# Fitting a nanobody to a Chloroflexota antitoxin

The surface this nanobody covers is built from helices and neighboring loops, with aliphatic and aromatic side chains lying among charged ones. It belongs to an antitoxin from an unclassified Chloroflexota bacterium, and the sequence may be just one domain of that protein.

Target: MTGEDFDELVKLLRDLRRKTGILAELFPVVSLWQREFTSEQKRAIKDVDEAWEKFHQKARVLGGLVD

Starting nanobody: QVQLQESGGGSVQAGGSLRLSCVASGSSFIILHADWYRQAPGKQRELVAGISLGGRTTYGDFVKGRFTISRDNAKNTVYLQMDSLKPEDTAVYYCAAFILFLDGSLRYYWGHGTQVTVSS

Co-folded model of the target and the binder:
Amino acid sequence: MTGEDFDELVKLLRDLRRKTGILAELFPVVSLWQREFTSEQKRAIKDVDEAWEKFHQKARVLGGLVD
Amino acid sequence: QVQLQESGGGSVQAGGSLRLSCVASGSSFIILHADWYRQAPGKQRELVAGISLGGRTTYGDFVKGRFTISRDNAKNTVYLQMDSLKPEDTAVYYCAAFILFLDGSLRYYWGHGTQVTVSS
């Protein structure tokens, strides 16, 4: 793993953590899952999902950090 | 703290079906991403299926359309529907998940496994 690869992984992890923080603030009563989400909640879920995929894909490429 | 508990394993004839469940229990969390893994004796653990918070799925090459992963967020449960089972599917099946706690922390958990046995 190169220094550039490590820097990219860190950037993706930071982006993921930022978006999960936003999601967590939008679900203040998490024990009450509901079928209908606000538009803000739906966007936060989508943003987390995209950030997760970027991080997960990069981690896989860099030597099996998945497992 | 979260605990993952698998269920639904057992013995079945080749060609049969099983449905595995993985229930996450605890307080103030969301399952961000969940996987099913399997491990047969003497073999390396391998990814069977994965599902994201948004519902995007991934499958191991050996699955070839026979298994379907799904999730029910209201029940904090992840499922693996296993159809057209073959003897080579015999393994211990593990649930694993990235859990987002509402305080912002992110942690990875493994279940204890459930045995699936497929006989000829």

All structures here are computed, and so is every verdict on whether binding improves, weakens or holds; nothing is measured. Each step mutates the best design so far, called the parent. Numbering runs sequentially along each chain, without an antibody scheme.

## 1. What does L53H/G54H do in CDR2?

The pair is expected to hurt. In the parent, Leu53 rests against target Ile45 and the Gly54 backbone hydrogen-bonds to target Asp49. The mutant cannot be placed reliably, but two polar rings may suit this close approach poorly.

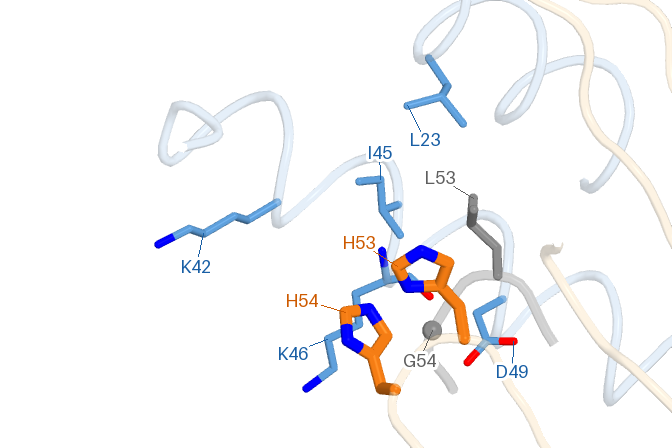
L53H/G54H near target Ile45 and Asp49, with old side chains gray, new ones orange and target residues blue. In every panel, a dashed line is a polar contact in that particular model; the discussion ignores those that don't recur across predictions.

## 2. How does H33K/S52T/F101G/L102P fare?

It ranks lower. The parent's His33 and Ser52 hydrogen-bond to target Trp52 and Asp49, respectively, while Phe101 grazes target Ala24 and Leu102 meets target Phe27. With all three binding loops altered and no dependable model, no single mutation takes the blame.

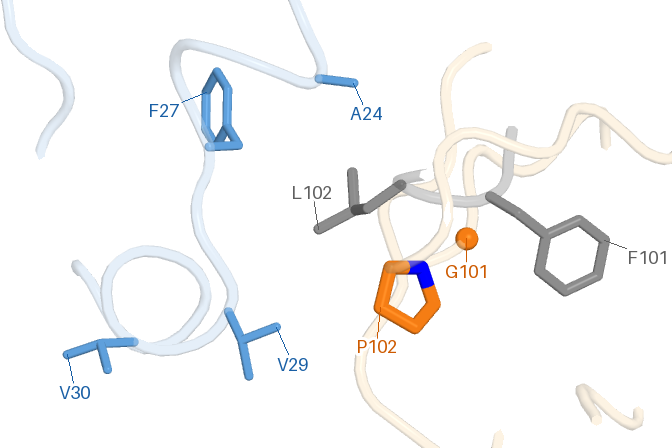
F101G/L102P beside target Ala24, Phe27 and Val29.

## 3. What happens with L100Y in CDR3?

L100Y is predicted to bind better and is carried forward. Leu100 touches target Thr20 and Leu23, whereas tyrosine keeps only Thr20, and the nanobody shifts. Binder Ile30 gains target Ala24, binder Leu32 trades target Val48 for Leu16 and Thr20, and binder Leu53 leaves target Ile45. The benefit may come from this resettling.

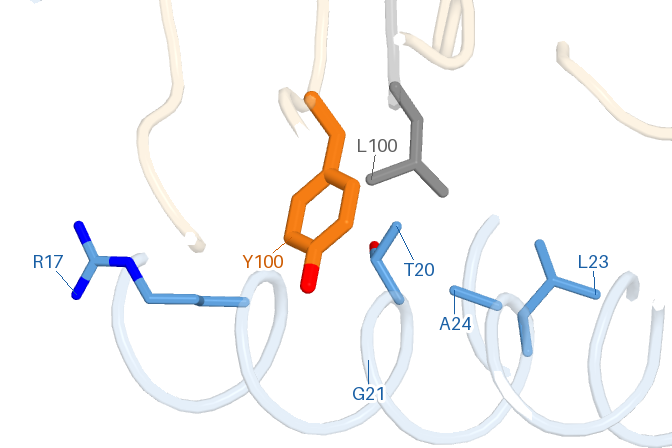
L100Y among target Thr20, Leu23 and Ala24.

## 4. Does G104A make a difference?

G104A ranks about level, so the parent stays. Alanine preserves this CDR3 position's backbone hydrogen bond to target Arg17 and adds packing against it. There seems to be room for a methyl group, but little reward.

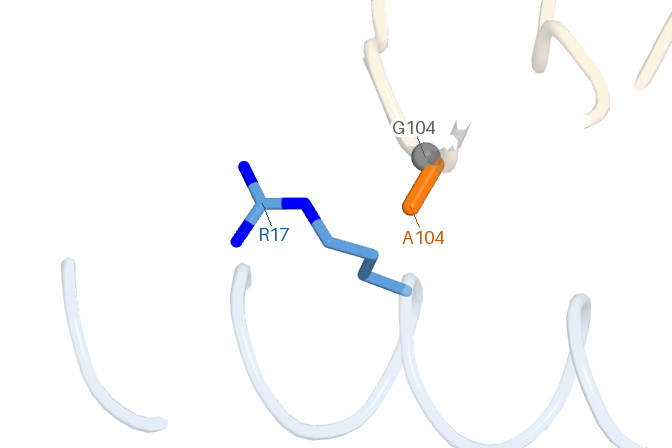
G104A next to target Arg17.

## 5. Where does H33K/Y100L land?

It is far inferior by the score, with no trustworthy placement. The pair undoes step 3 and removes the CDR1 histidine that lies against target Trp52. Flexible, charged lysine is probably a poor substitute for that ring, though both mutations may contribute.

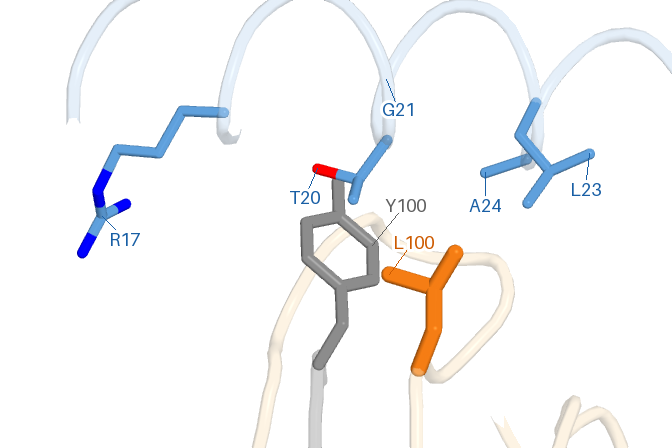
Y100L near target Thr20, Leu23 and Ala24.

## 6. What follows from S52V?

S52V is predicted to bind worse. The serine's hydrogen bond to target Asp49 becomes simple packing, and binder Leu53 loses target Val48. Valine has no hydroxyl to offer the carboxylate, which plausibly explains the cost.

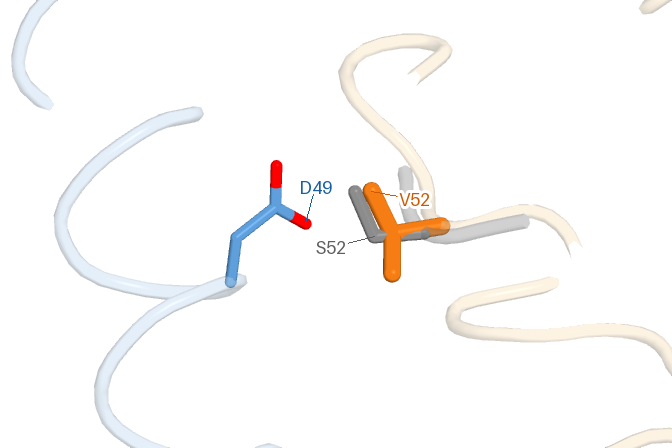
S52V facing target Asp49.

## 7. How does CDR3 take Y100K/L102M/L106Y/Y108W?

The set ranks lower. In the parent, Tyr100 contacts target Thr20, Leu106 contacts target Leu13, Leu102 brushes target Ala24, and Tyr108 has no consistent partner. The new arrangement is uncertain, so trading the Tyr100 ring for a charge is only one suspect.

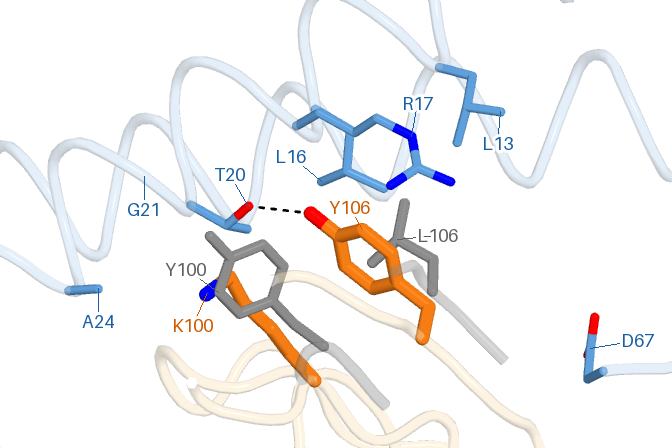
Y100K/L106Y with target Leu13, Arg17 and Thr20.

## 8. What about I30L/S52G/F98M/L106F?

These mutations are expected to hurt, and their contacts cannot be read with confidence. The parent's Phe98 nestles among target Leu16, Trp52, Phe55 and Val66, a hydrophobic cluster that methionine may fill differently. Ser52's hydroxyl also goes, and the side chains meeting target Ala24 and Leu13 change shape.

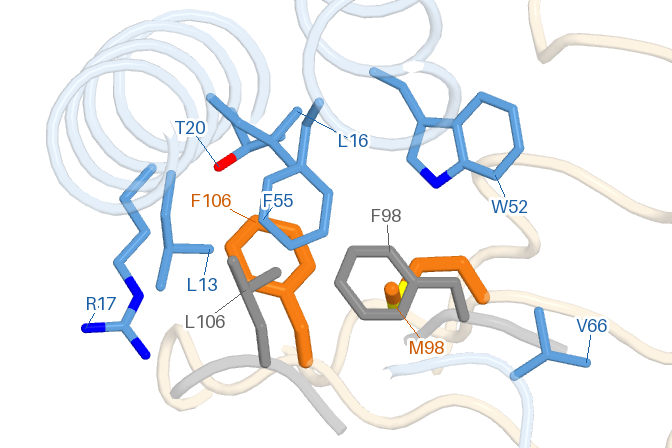
F98M/L106F among target Leu13, Leu16, Trp52 and Phe55.

## 9. What does L106W do alone?

L106W is inferior by the score. The binder's leucine sits against target Leu13, and the much bulkier indole may not fit there, although no reliable structure confirms a clash.

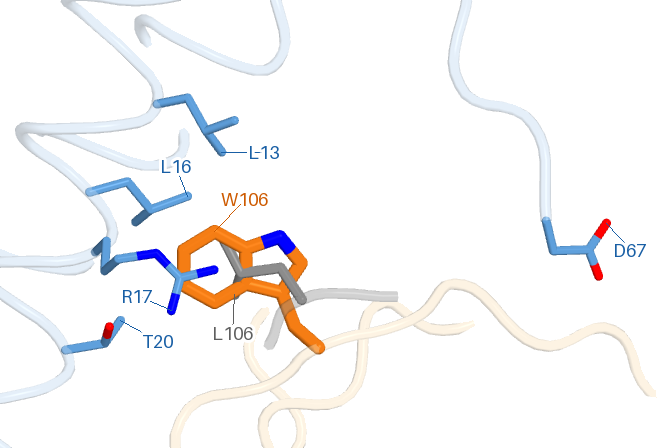
L106W beside target Leu13, Leu16 and Arg17.

## 10. How do the charges of I30K/G104R play out?

The mutant is predicted to bind far worse, and its position is unresolved. The parent's Ile30 makes a nonpolar contact with target Ala24, and its Gly104 backbone bonds to target Arg17. Lysine may be costly to bury, and the new arginine may repel the target's.

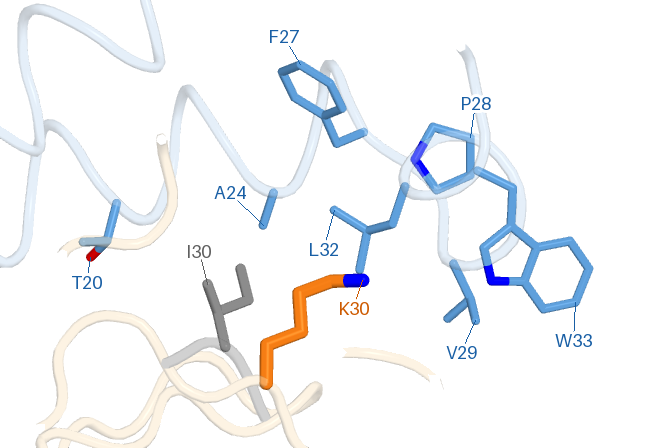
I30K near target Ala24, Phe27 and Val29.

## 11. What comes of H33S?

H33S ranks far lower and yields no convincing complex. Serine is probably too small to replace the histidine's packing against target Trp52. As a lone mutation, it points directly to the value of binder His33.

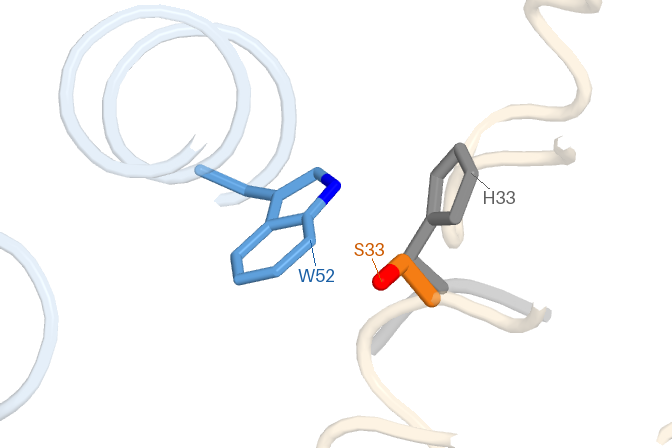
H33S opposite target Trp52.

## 12. What is the effect of L53A?

L53A is expected to hurt badly. The parent's Leu53 touches target Val48 with its side chain and target Asp49 through a backbone hydrogen bond. Alanine could still make that bond, so lost hydrophobic bulk is the likelier cause, though the mutant's placement is unclear.

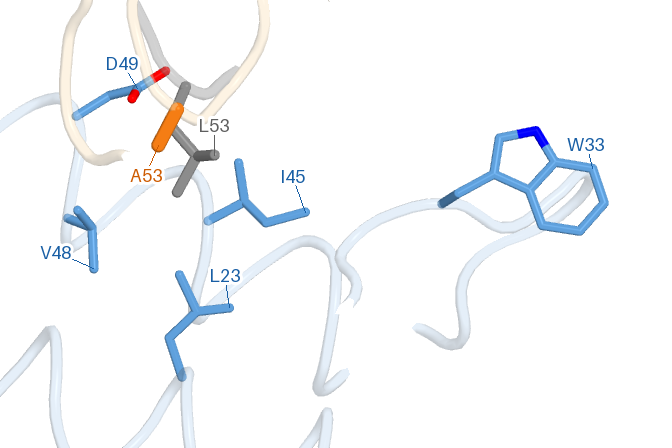
L53A by target Ile45, Val48 and Asp49.

## 13. How does H33N/G54E/G104F/R107L compare?

It is far inferior by the score, with no settled binding geometry. Binder Arg107 has no stable contact to lose, but the His33 ring disappears, along with glycines whose backbones bond to target Asp49 and Arg17. Glutamate near Asp49 could add repulsion.

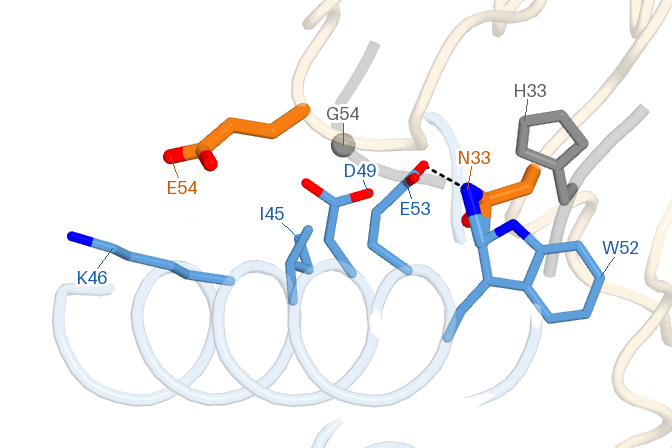
H33N/G54E around target Asp49, Trp52 and Glu53.

## 14. What does S52L/F98L change?

The pair ranks lower. Binder Leu52 spreads across target Asp49, Trp52 and Glu53 but gives up the hydrogen bond, while Leu98 retains only Trp52 from the target's hydrophobic cluster. Contacts with target Leu13, Leu16 and Ala24 vanish elsewhere. Gains at target Ile45 and Val48, and a salt bridge from binder Arg56 to Glu53, apparently fail to compensate.

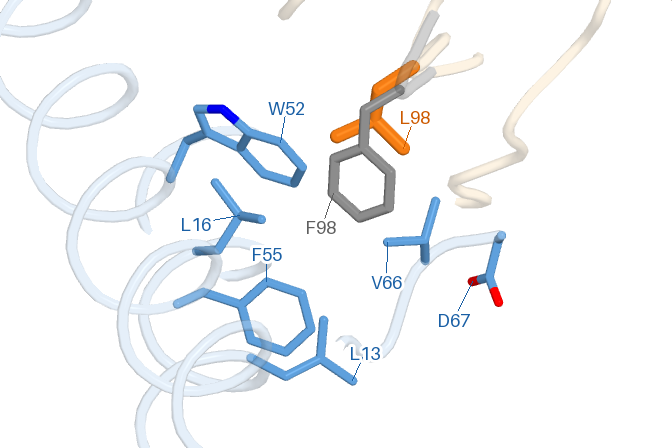
F98L among target Leu16, Trp52, Phe55 and Val66.

## 15. And what of I30N/S52Y/F98L/L106I?

This combination is predicted to bind far better and becomes the parent. Where Ile30 touched target Ala24, Asn30 hydrogen-bonds to the backbone of target Val29 and lies against target Leu32. Tyr52 exchanges serine's hydrogen bond for packing across target Asp49, Trp52 and Glu53. Leu98 keeps target Leu16 and Trp52, and Ile106 moves from target Leu13 to Leu16, Arg17 and Thr20.

The nanobody also shifts, bringing framework Tyr37 into a hydrogen bond with target His56 and Leu47 against target Arg60. Binder Leu53 swaps target Val48 for Ile45, and binder Leu32 loosens from target Leu16 and Thr20. Step 14 also contains F98L, which suggests the other mutations matter, but none is isolated here.

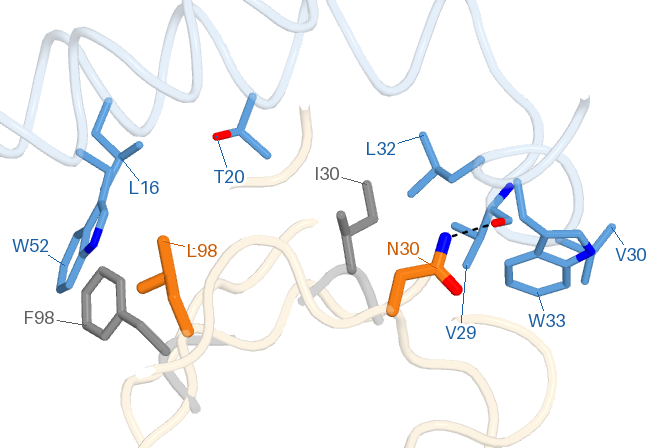
I30N/F98L with target Leu16, Val29, Leu32 and Trp52.

## 16. Does L32F matter in CDR1?

L32F leaves the ranking essentially unchanged and is not kept. The binder's leucine only skims the surface, whereas phenylalanine presses against target Thr20, Leu23, Leu32 and Val48. However, Tyr100 loses target Ala24 and Ile106 loses target Arg17, so the effects may cancel.

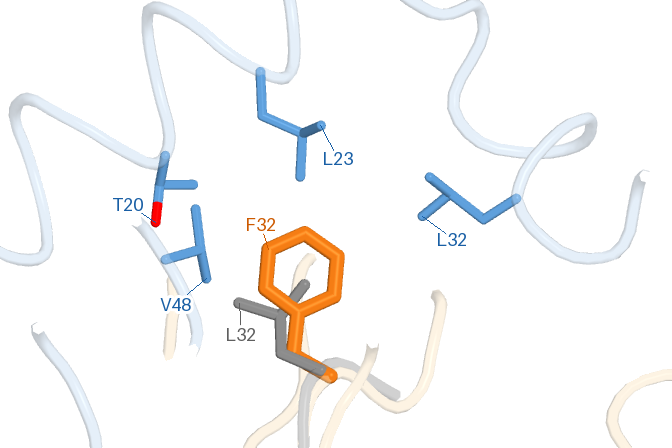
Binder L32F against target Thr20, Leu23, Leu32 and Val48.

## 17. Where does G104A/R107E lead?

The pair is expected to help and is carried forward. Gly104 has no lasting contact in this parent, and alanine just grazes target Thr20 and Ala24. Glu107 drops arginine's faint contact with target Asp67. These small differences do not explain the gain.

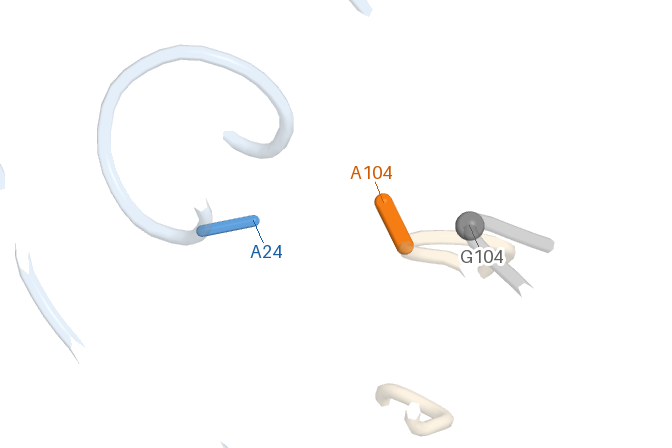
G104A close to target Ala24.

## 18. What does Y52T do?

Y52T ranks far lower. Threonine hydrogen-bonds to target Asp49 and still touches Glu53, but loses the tyrosine's contact with target Trp52. In this parent, broad aromatic packing appears to be worth more than that bond.

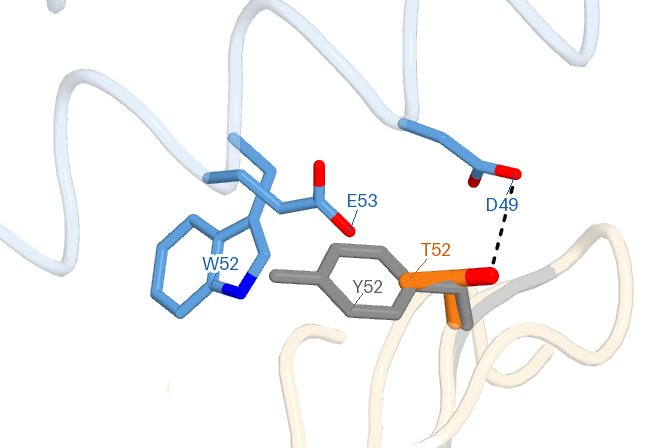
Y52T beside target Asp49, Trp52 and Glu53.

## What does this target want from a binder?

The best design comes from step 17 and carries I30N/S52Y/F98L/L100Y/G104A/L106I/R107E. It ranks far above the start, with moderate confidence in its predicted interface.

Best design: QVQLQESGGGSVQAGGSLRLSCVASGSSFNILHADWYRQAPGKQRELVAGIYLGGRTTYGDFVKGRFTISRDNAKNTVYLQMDSLKPEDTAVYYCAALIYFLDASIEYYWGHGTQVTVSS

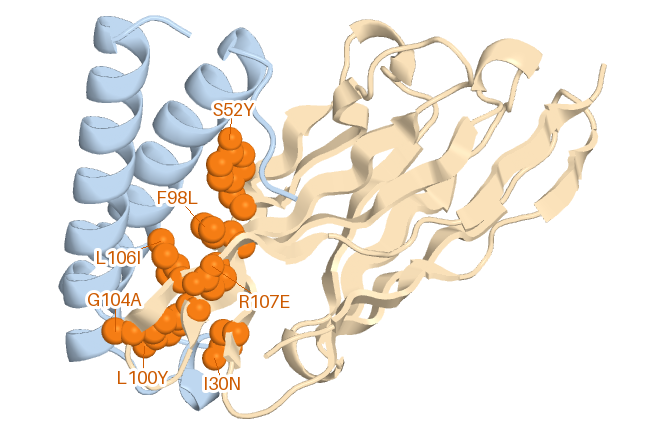
The whole final complex, with the target pale blue, the binder pale orange and side chains that differ from the start as orange spheres.

The predictions favor surrounding target Trp52 with binder His33, Tyr52, Leu98 and Tyr108, and single mutations support the rings at 33 and 52. In CDR2, they favor hydrophobic Leu53 against target Ile45, backbone hydrogen bonds from Leu53 and Gly54 to target Asp49, and Arg56 paired with target Glu53.

Around target Thr20, the preferred side chains are aromatic Tyr100 and medium-sized, aliphatic Ile106. Asn30 supplies a polar partner for the backbone of target Val29, and framework Tyr37 and Arg45 reach target His56 and Asp67, though these contacts are not tested separately.

The predictions disfavor shrinking binder His33, Tyr52 or Leu53 and, in an earlier parent, valine at 52 or tryptophan at 106. Positive charges at 30, 33, 100 and 104 also look unpromising, although that evidence comes only from combined mutations.